# Nanobody design review: a *Lactobacillus helveticus* SIS domain-containing protein

The target is an SIS domain-containing protein from *Lactobacillus helveticus*.

Target sequence, possibly one domain of the protein: MLAAKRVYLFGVGHSGESAKDYEKTWLRIGLVAHAETDPHLQVQIATLLGEGDVVIGLSLSGHTRDTYDSLELAKDNGAKIITISNDLNSPISQLGDARLQTAVGEFINIGSVSGQVSQLYLCDVLA

Starting nanobody, numbered sequentially along the chain: EVQLVESGGGVVQPGGSLRLSCVASRIIDDYTVMAWYRQTPGNQRDWLATIAGEDIQNYADSVKGRFTVSRDNAKNTVYLQMNSLRPEDTALYYCRDYRPSYWGQGTLVTVSS

Every structure and binding outcome here comes from computational prediction, not measurement.

## 1. V33→M + R96→Y

In the starting nanobody, the first reference, V33 of CDR1 rests against target V43 and T47, and R96 of CDR3 forms salt bridges with target D69 and E72. With both replaced, predicted affinity decreases sharply. The variant cannot be placed reliably on the target; crowding by methionine or the lost charge could be responsible.

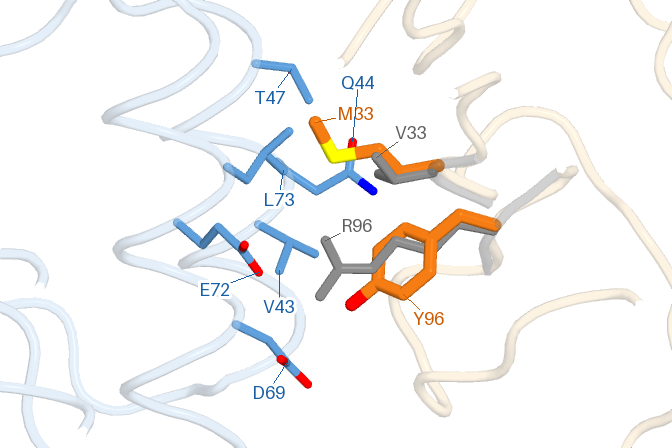
V33→M + R96→Y overlaid on the reference pose near target V43, T47, D69 and E72, with old side chains gray, new ones orange and target residues blue. The close-ups each come from a single predicted structure, whose polar contacts are dashed; the text goes by what most predictions agree on, which may be fewer bonds.

## 2. R96→K + Y98→K

Lysines replace binder R96, which pairs with target D69 and E72, and binder Y98, which lies against target L73. The pair is predicted to be severely damaging, and no dependable complex emerges. Lysine may lack arginine's reach at 96, or its charge may suit the leucine poorly at 98.

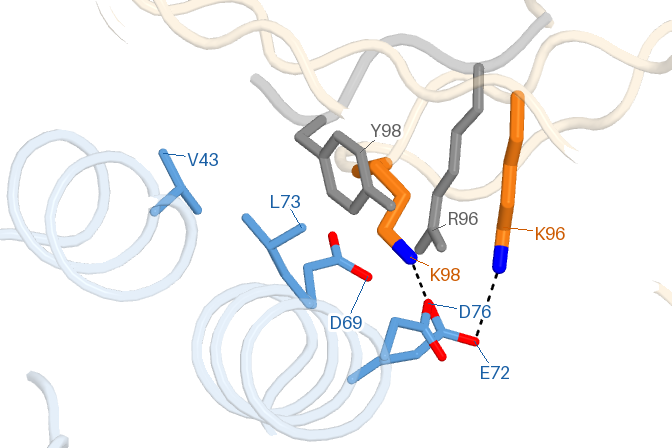
R96→K + Y98→K with target D69, E72 and L73.

## 3. Y98→M

Binder Y98 alone changes, offering target L73 a flexible hydrophobic chain in place of a ring. A large decrease in predicted affinity follows. The binding mode is uncertain, but hydrophobicity alone seems insufficient here.

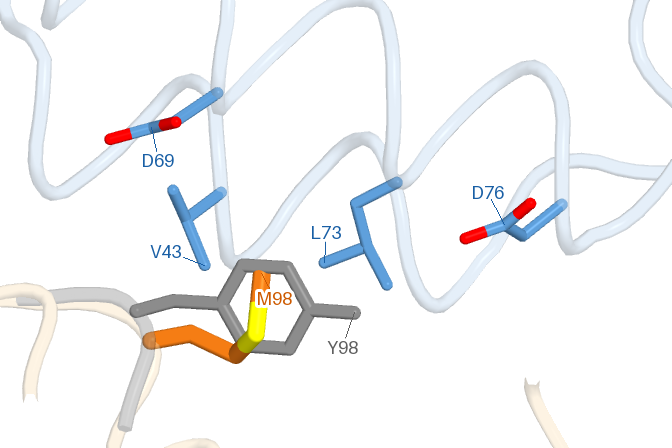
Y98→M with target V43, D69, L73 and D76.

## 4. R99→Y

Binder R99, in CDR3, nestles against target P39, H40, V43 and D66. It forms salt bridges with target D66 and D69, and hydrogen bonds to S70 and the backbones of P39 and D66. Tyrosine is predicted to be damaging, with no clear placement of the nanobody. A neutral ring cannot reproduce that network, and this reference apparently cannot make up the loss.

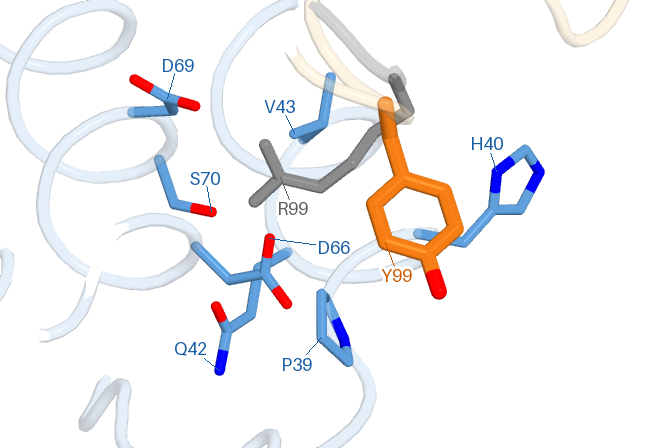
R99→Y among target P39, H40, D66, D69 and S70.

## 5. Y98→V

Valine puts a short, branched side chain where binder Y98 meets target L73. Predicted affinity decreases steeply, and the pose is unresolved. Together with the methionine result, this suggests a need for tyrosine's broad ring or possibly its hydroxyl.

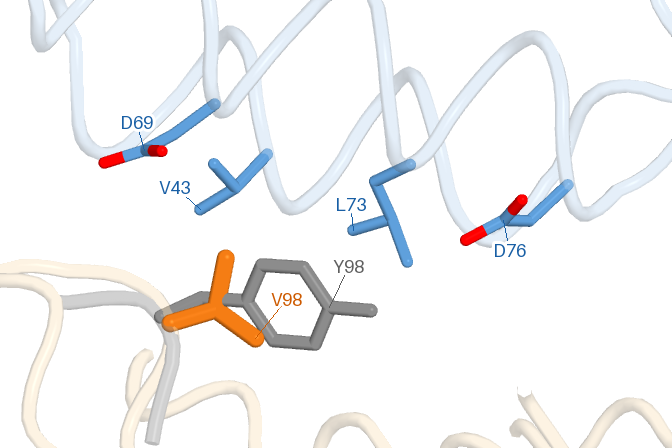
Y98→V beside target V43, D69, L73 and D76.

## 6. Y31→T + S101→R

Binder Y31, in CDR1, makes a backbone hydrogen bond to target Q44, while S101, in CDR3, hydrogen-bonds to target D69. Predicted affinity increases, and both changes enter the reference.

T31 keeps the backbone bond, which needs no particular side chain. R101 forms a salt bridge with target D69 and lies against both D69 and the like-charged R65. The charge pair may help, but the gain could also come from position 31.

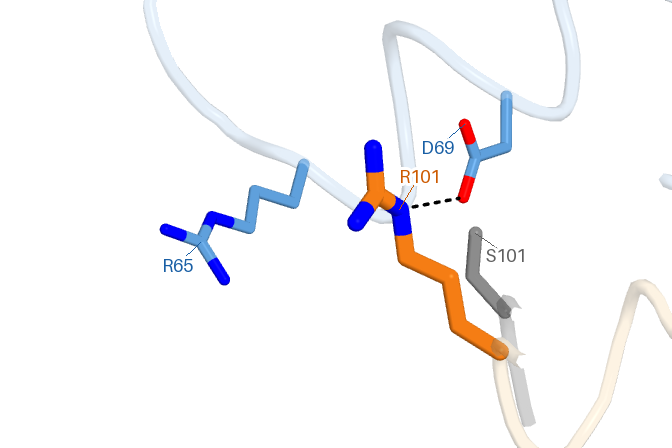
S101→R with target R65 and D69.

## 7. V33→M

Binder V33, now touching target V43, Q44 and T47, becomes methionine. On its own, this change is predicted to be highly damaging. No trustworthy pose results; the space probably fits a compact side chain better than a long one.

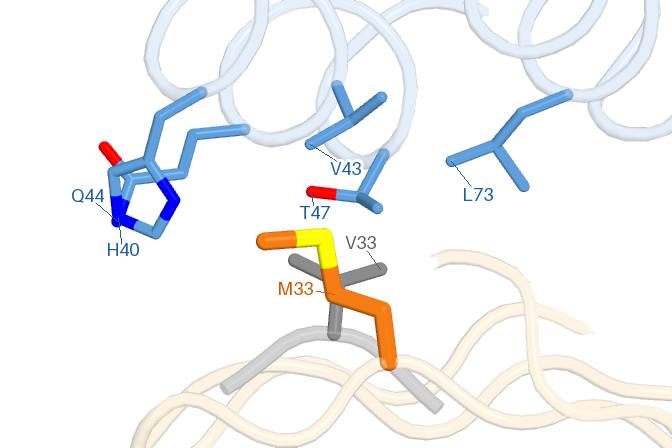
V33→M facing target V43, Q44 and T47.

## 8. I56→V + R99→Y

This variant shortens binder I56, the CDR2 contact with target L48, and replaces binder R99 in its network around target D66, D69 and S70. Predicted affinity decreases.

V56 touches target T47 instead, and Y99 retains only target P39 and H40. Binder R101 gains a salt bridge to target D66, while framework Y37 loses its hydrogen bond to target D76. Either change could account for the decline.

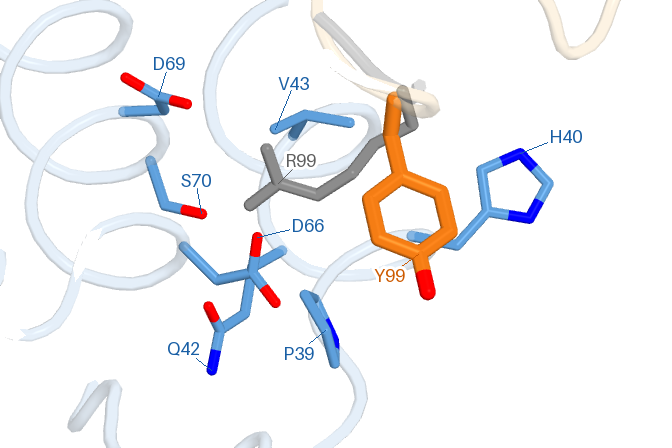
R99→Y near target P39, H40, D66, D69 and S70.

## 9. R99→I

Isoleucine removes the charge that binder R99 presents to target D66 and D69. The change is predicted to be damaging. I99 still touches target P39, H40 and V43, but these contacts apparently do not repay the lost salt bridges and hydrogen bonds.

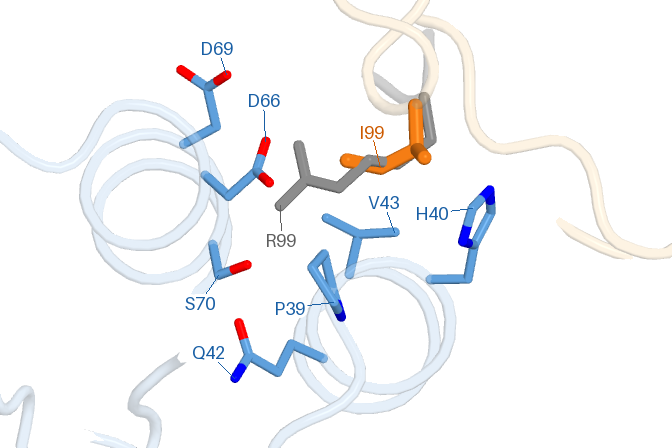
R99→I with target P39, H40, V43, D66 and D69.

## 10. T50→E

Binder T50, in CDR2, only grazes target T47, L73 and N77. With glutamate there, predicted affinity decreases greatly, and the complex cannot be modelled with confidence. Burying a longer, charged side chain beside the leucine is a plausible cost.

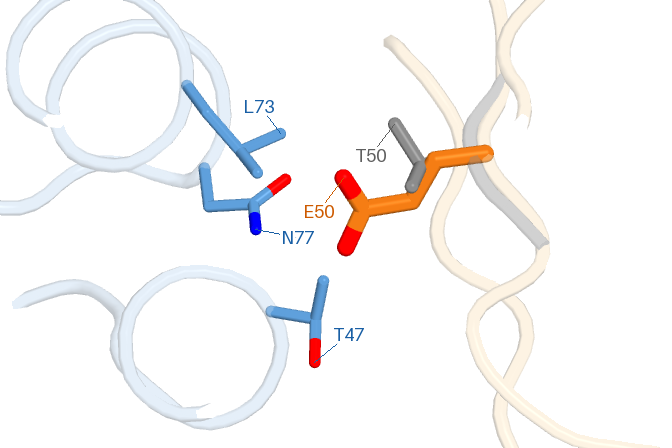
T50→E overlaid on the reference pose near target T47, L73 and N77.

## 11. R96→Y + R99→N

Neutral residues replace binder R96, paired with target D69 and E72, and binder R99, paired with target D66 and D69. The combination is predicted to be very damaging. No reliable arrangement is found, perhaps because the acidic patch loses much of its opposing charge.

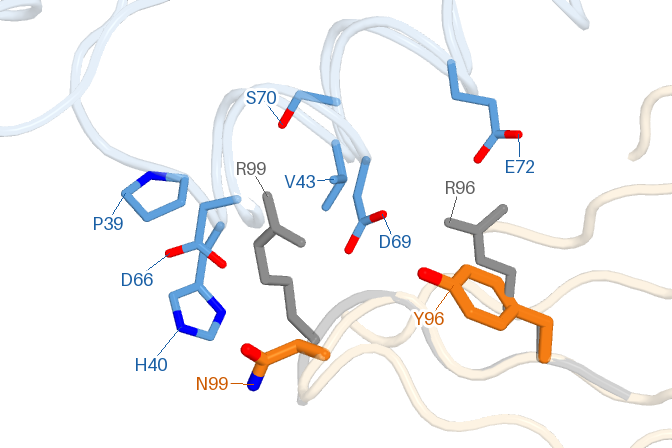
R96→Y + R99→N overlaid on the reference pose near target D66, D69 and E72.

## 12. A52→L

Binder A52, in CDR2, sets its methyl group against target T47. Leucine is predicted to be advantageous and joins the reference. It reaches target Q44 as well as T47, although binder V33 loses contact with T47. The larger side chain likely covers this helical surface more fully.

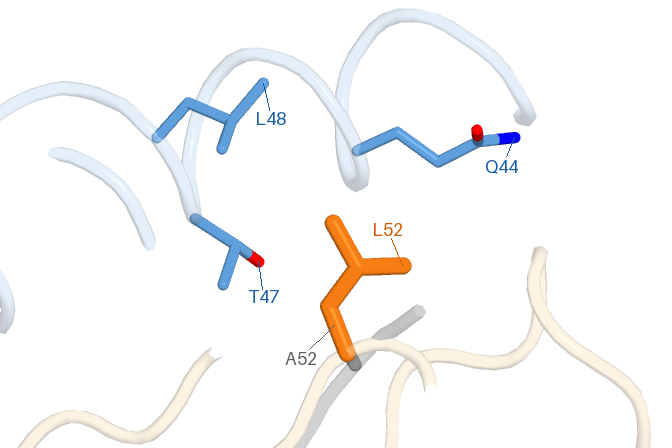
A52→L beside target Q44, T47 and L48.

## 13. T50→V

Binder T50 now touches target L73, and valine swaps its hydroxyl for a methyl. Predicted affinity increases, making this variant the reference. V50 contacts both target T47 and L73, while binder N58 loses its hydrogen bond to the T47 backbone. A nonpolar group of similar size probably suits this spot, consistent with the glutamate result.

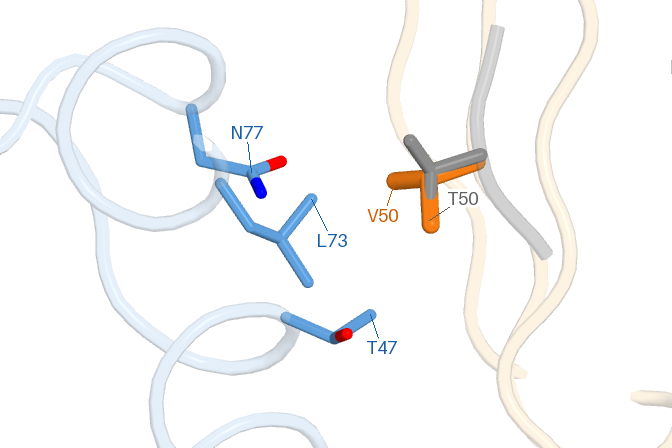
T50→V with target T47, L73 and N77.

## 14. N58→I + R99→F

Binder N58, in CDR2, touches and hydrogen-bonds to target N77, and binder R99 holds its network around target D66 and D69. Making both hydrophobic is predicted to be severely damaging.

I58 merely brushes target T47 and N77, F99 keeps only target P39 and H40, and binder R101 settles against target R65. Lost polar bonds may explain the result, though neither change is isolated.

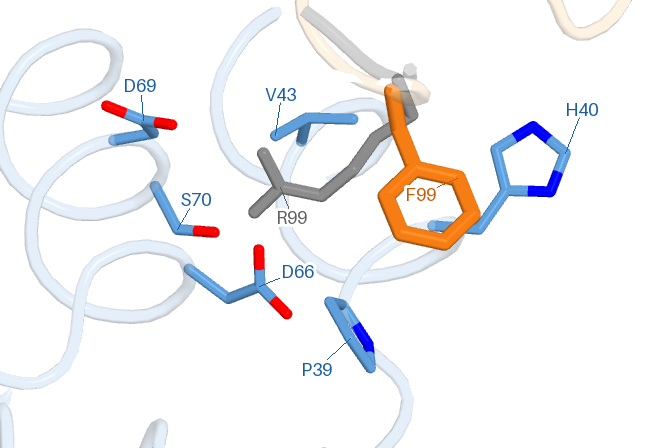
R99→F among target P39, H40, D66 and D69.

## 15. V33→L + R99→D

Leucine enlarges binder V33 beside target V43 and Q44, while aspartate reverses the charge of binder R99 opposite target D66 and D69. There is a steep decrease in predicted affinity and no credible pose. Crowding, charge repulsion or both are likely.

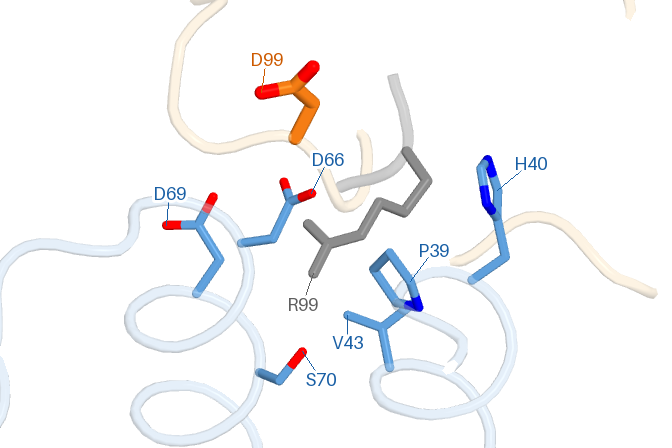
R99→D overlaid on the reference pose near target D66, D69 and S70.

## 16. R99→Y

Tyrosine replaces binder R99, still bonded to target P39, D66, D69 and S70, in a reference now carrying T31, V50, L52 and R101. The change is predicted to be tolerated, with about the same affinity, and the reference keeps R99.

Y99 touches only target P39 and H40. However, binder T31 gains a backbone hydrogen bond to target H40, and binder R101 adds contact with target R65 and a salt bridge to D66. These may compensate, although the same salt bridge does not suffice in variant 8.

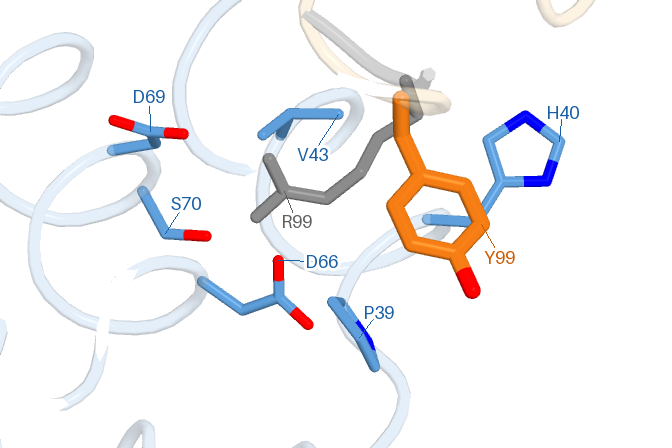
R99→Y with target P39, H40, V43, D66 and D69.

## 17. R101→G

Binder R101 touches target D69 and forms a salt bridge with it, close to target R65. When glycine takes its place, predicted affinity decreases. G101 makes only a backbone hydrogen bond to target R65, and having no side chain may leave CDR3 too flexible.

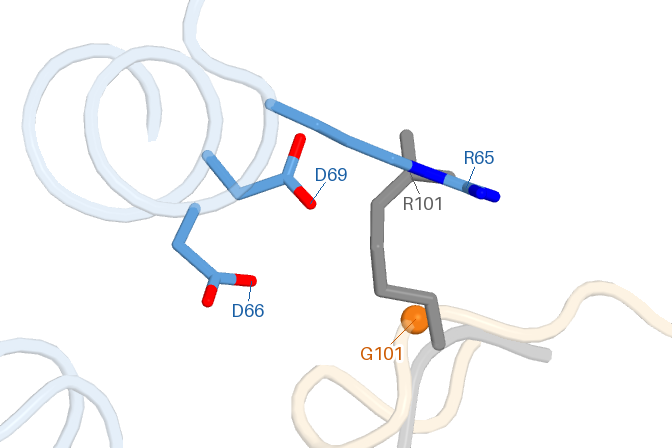
R101→G near target R65, D66 and D69.

## 18. R101→W

A bulky aromatic group replaces binder R101 at its salt bridge with target D69. This is predicted to be strongly damaging. W101 lies against target R65 and hydrogen-bonds to D69, so the contacts do not explain so large a loss. Its bulk may disturb the loop.

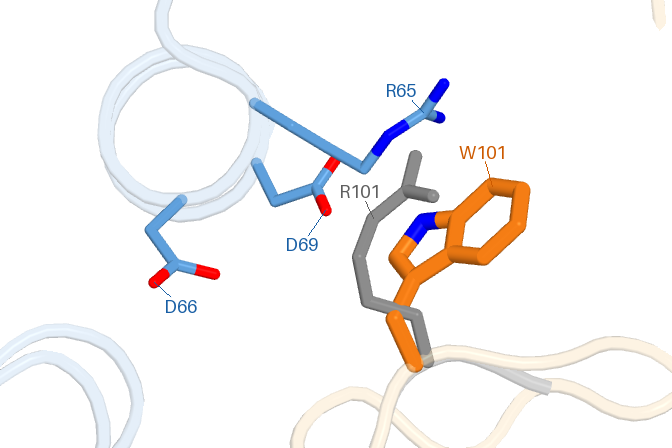
R101→W beside target R65, D66 and D69.

## 19. R101→S

Binder R101, paired with target D69 and near target R65, reverts to the starting serine. Predicted affinity is essentially unchanged, and the reference retains arginine. S101 hardly reaches D69, so the salt bridge seems dispensable, perhaps because repulsion from R65 offsets it. This raises the possibility that Y31→T matters in variant 6, though it is never tested alone.

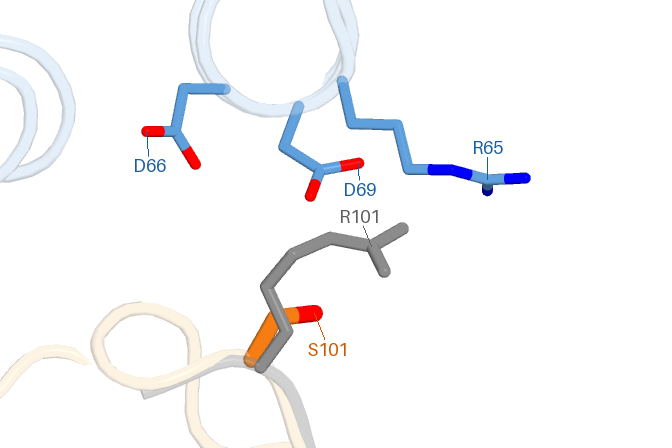
R101→S with target R65, D66 and D69.

## The final design

The best design is variant 13, which carries Y31→T + T50→V + A52→L + S101→R. Its predicted affinity is far higher than that of the starting nanobody, and its interface is modelled with moderate confidence.

Final sequence: EVQLVESGGGVVQPGGSLRLSCVASRIIDDTTVMAWYRQTPGNQRDWLAVILGEDIQNYADSVKGRFTVSRDNAKNTVYLQMNSLRPEDTALYYCRDYRPRYWGQGTLVTVSS

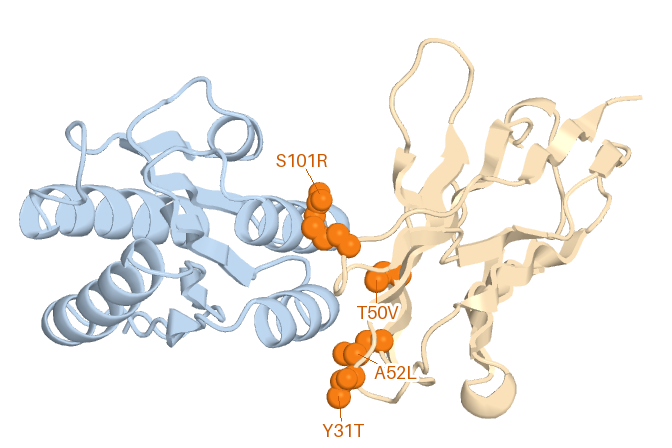
The final complex, with the target pale blue, the binder pale orange and side chains that differ from the start as orange spheres.

## What this target wants from a binder

The predictions favor a positively charged CDR3 facing the helical acidic patch of target D66, D69 and E72. Binder R96 and R99 supply that charge, although R96 is only ever changed alongside another residue. Arginine is the most dependable choice at 99, with tyrosine matching it only in the final background. Binder 98 favors tyrosine, which ends up against target V43 and L73. At binder 101, arginine and serine fare about equally.

Around target V43, Q44, T47 and L73, the predictions favor nonpolar side chains sized to the space: valine at binder 33 and 50, and the larger leucine at 52. Binder I56 against target L48, binder N58 bonded to target N77 and framework W47 against target D76 complete the interface, though their individual contributions are untested.

The single changes predicted to weaken binding, and so best avoided, are methionine at binder 33, glutamate at 50, methionine or valine at 98, isoleucine at 99, and glycine or tryptophan at 101. Every variant that replaces R99 together with a second residue also lowers predicted affinity.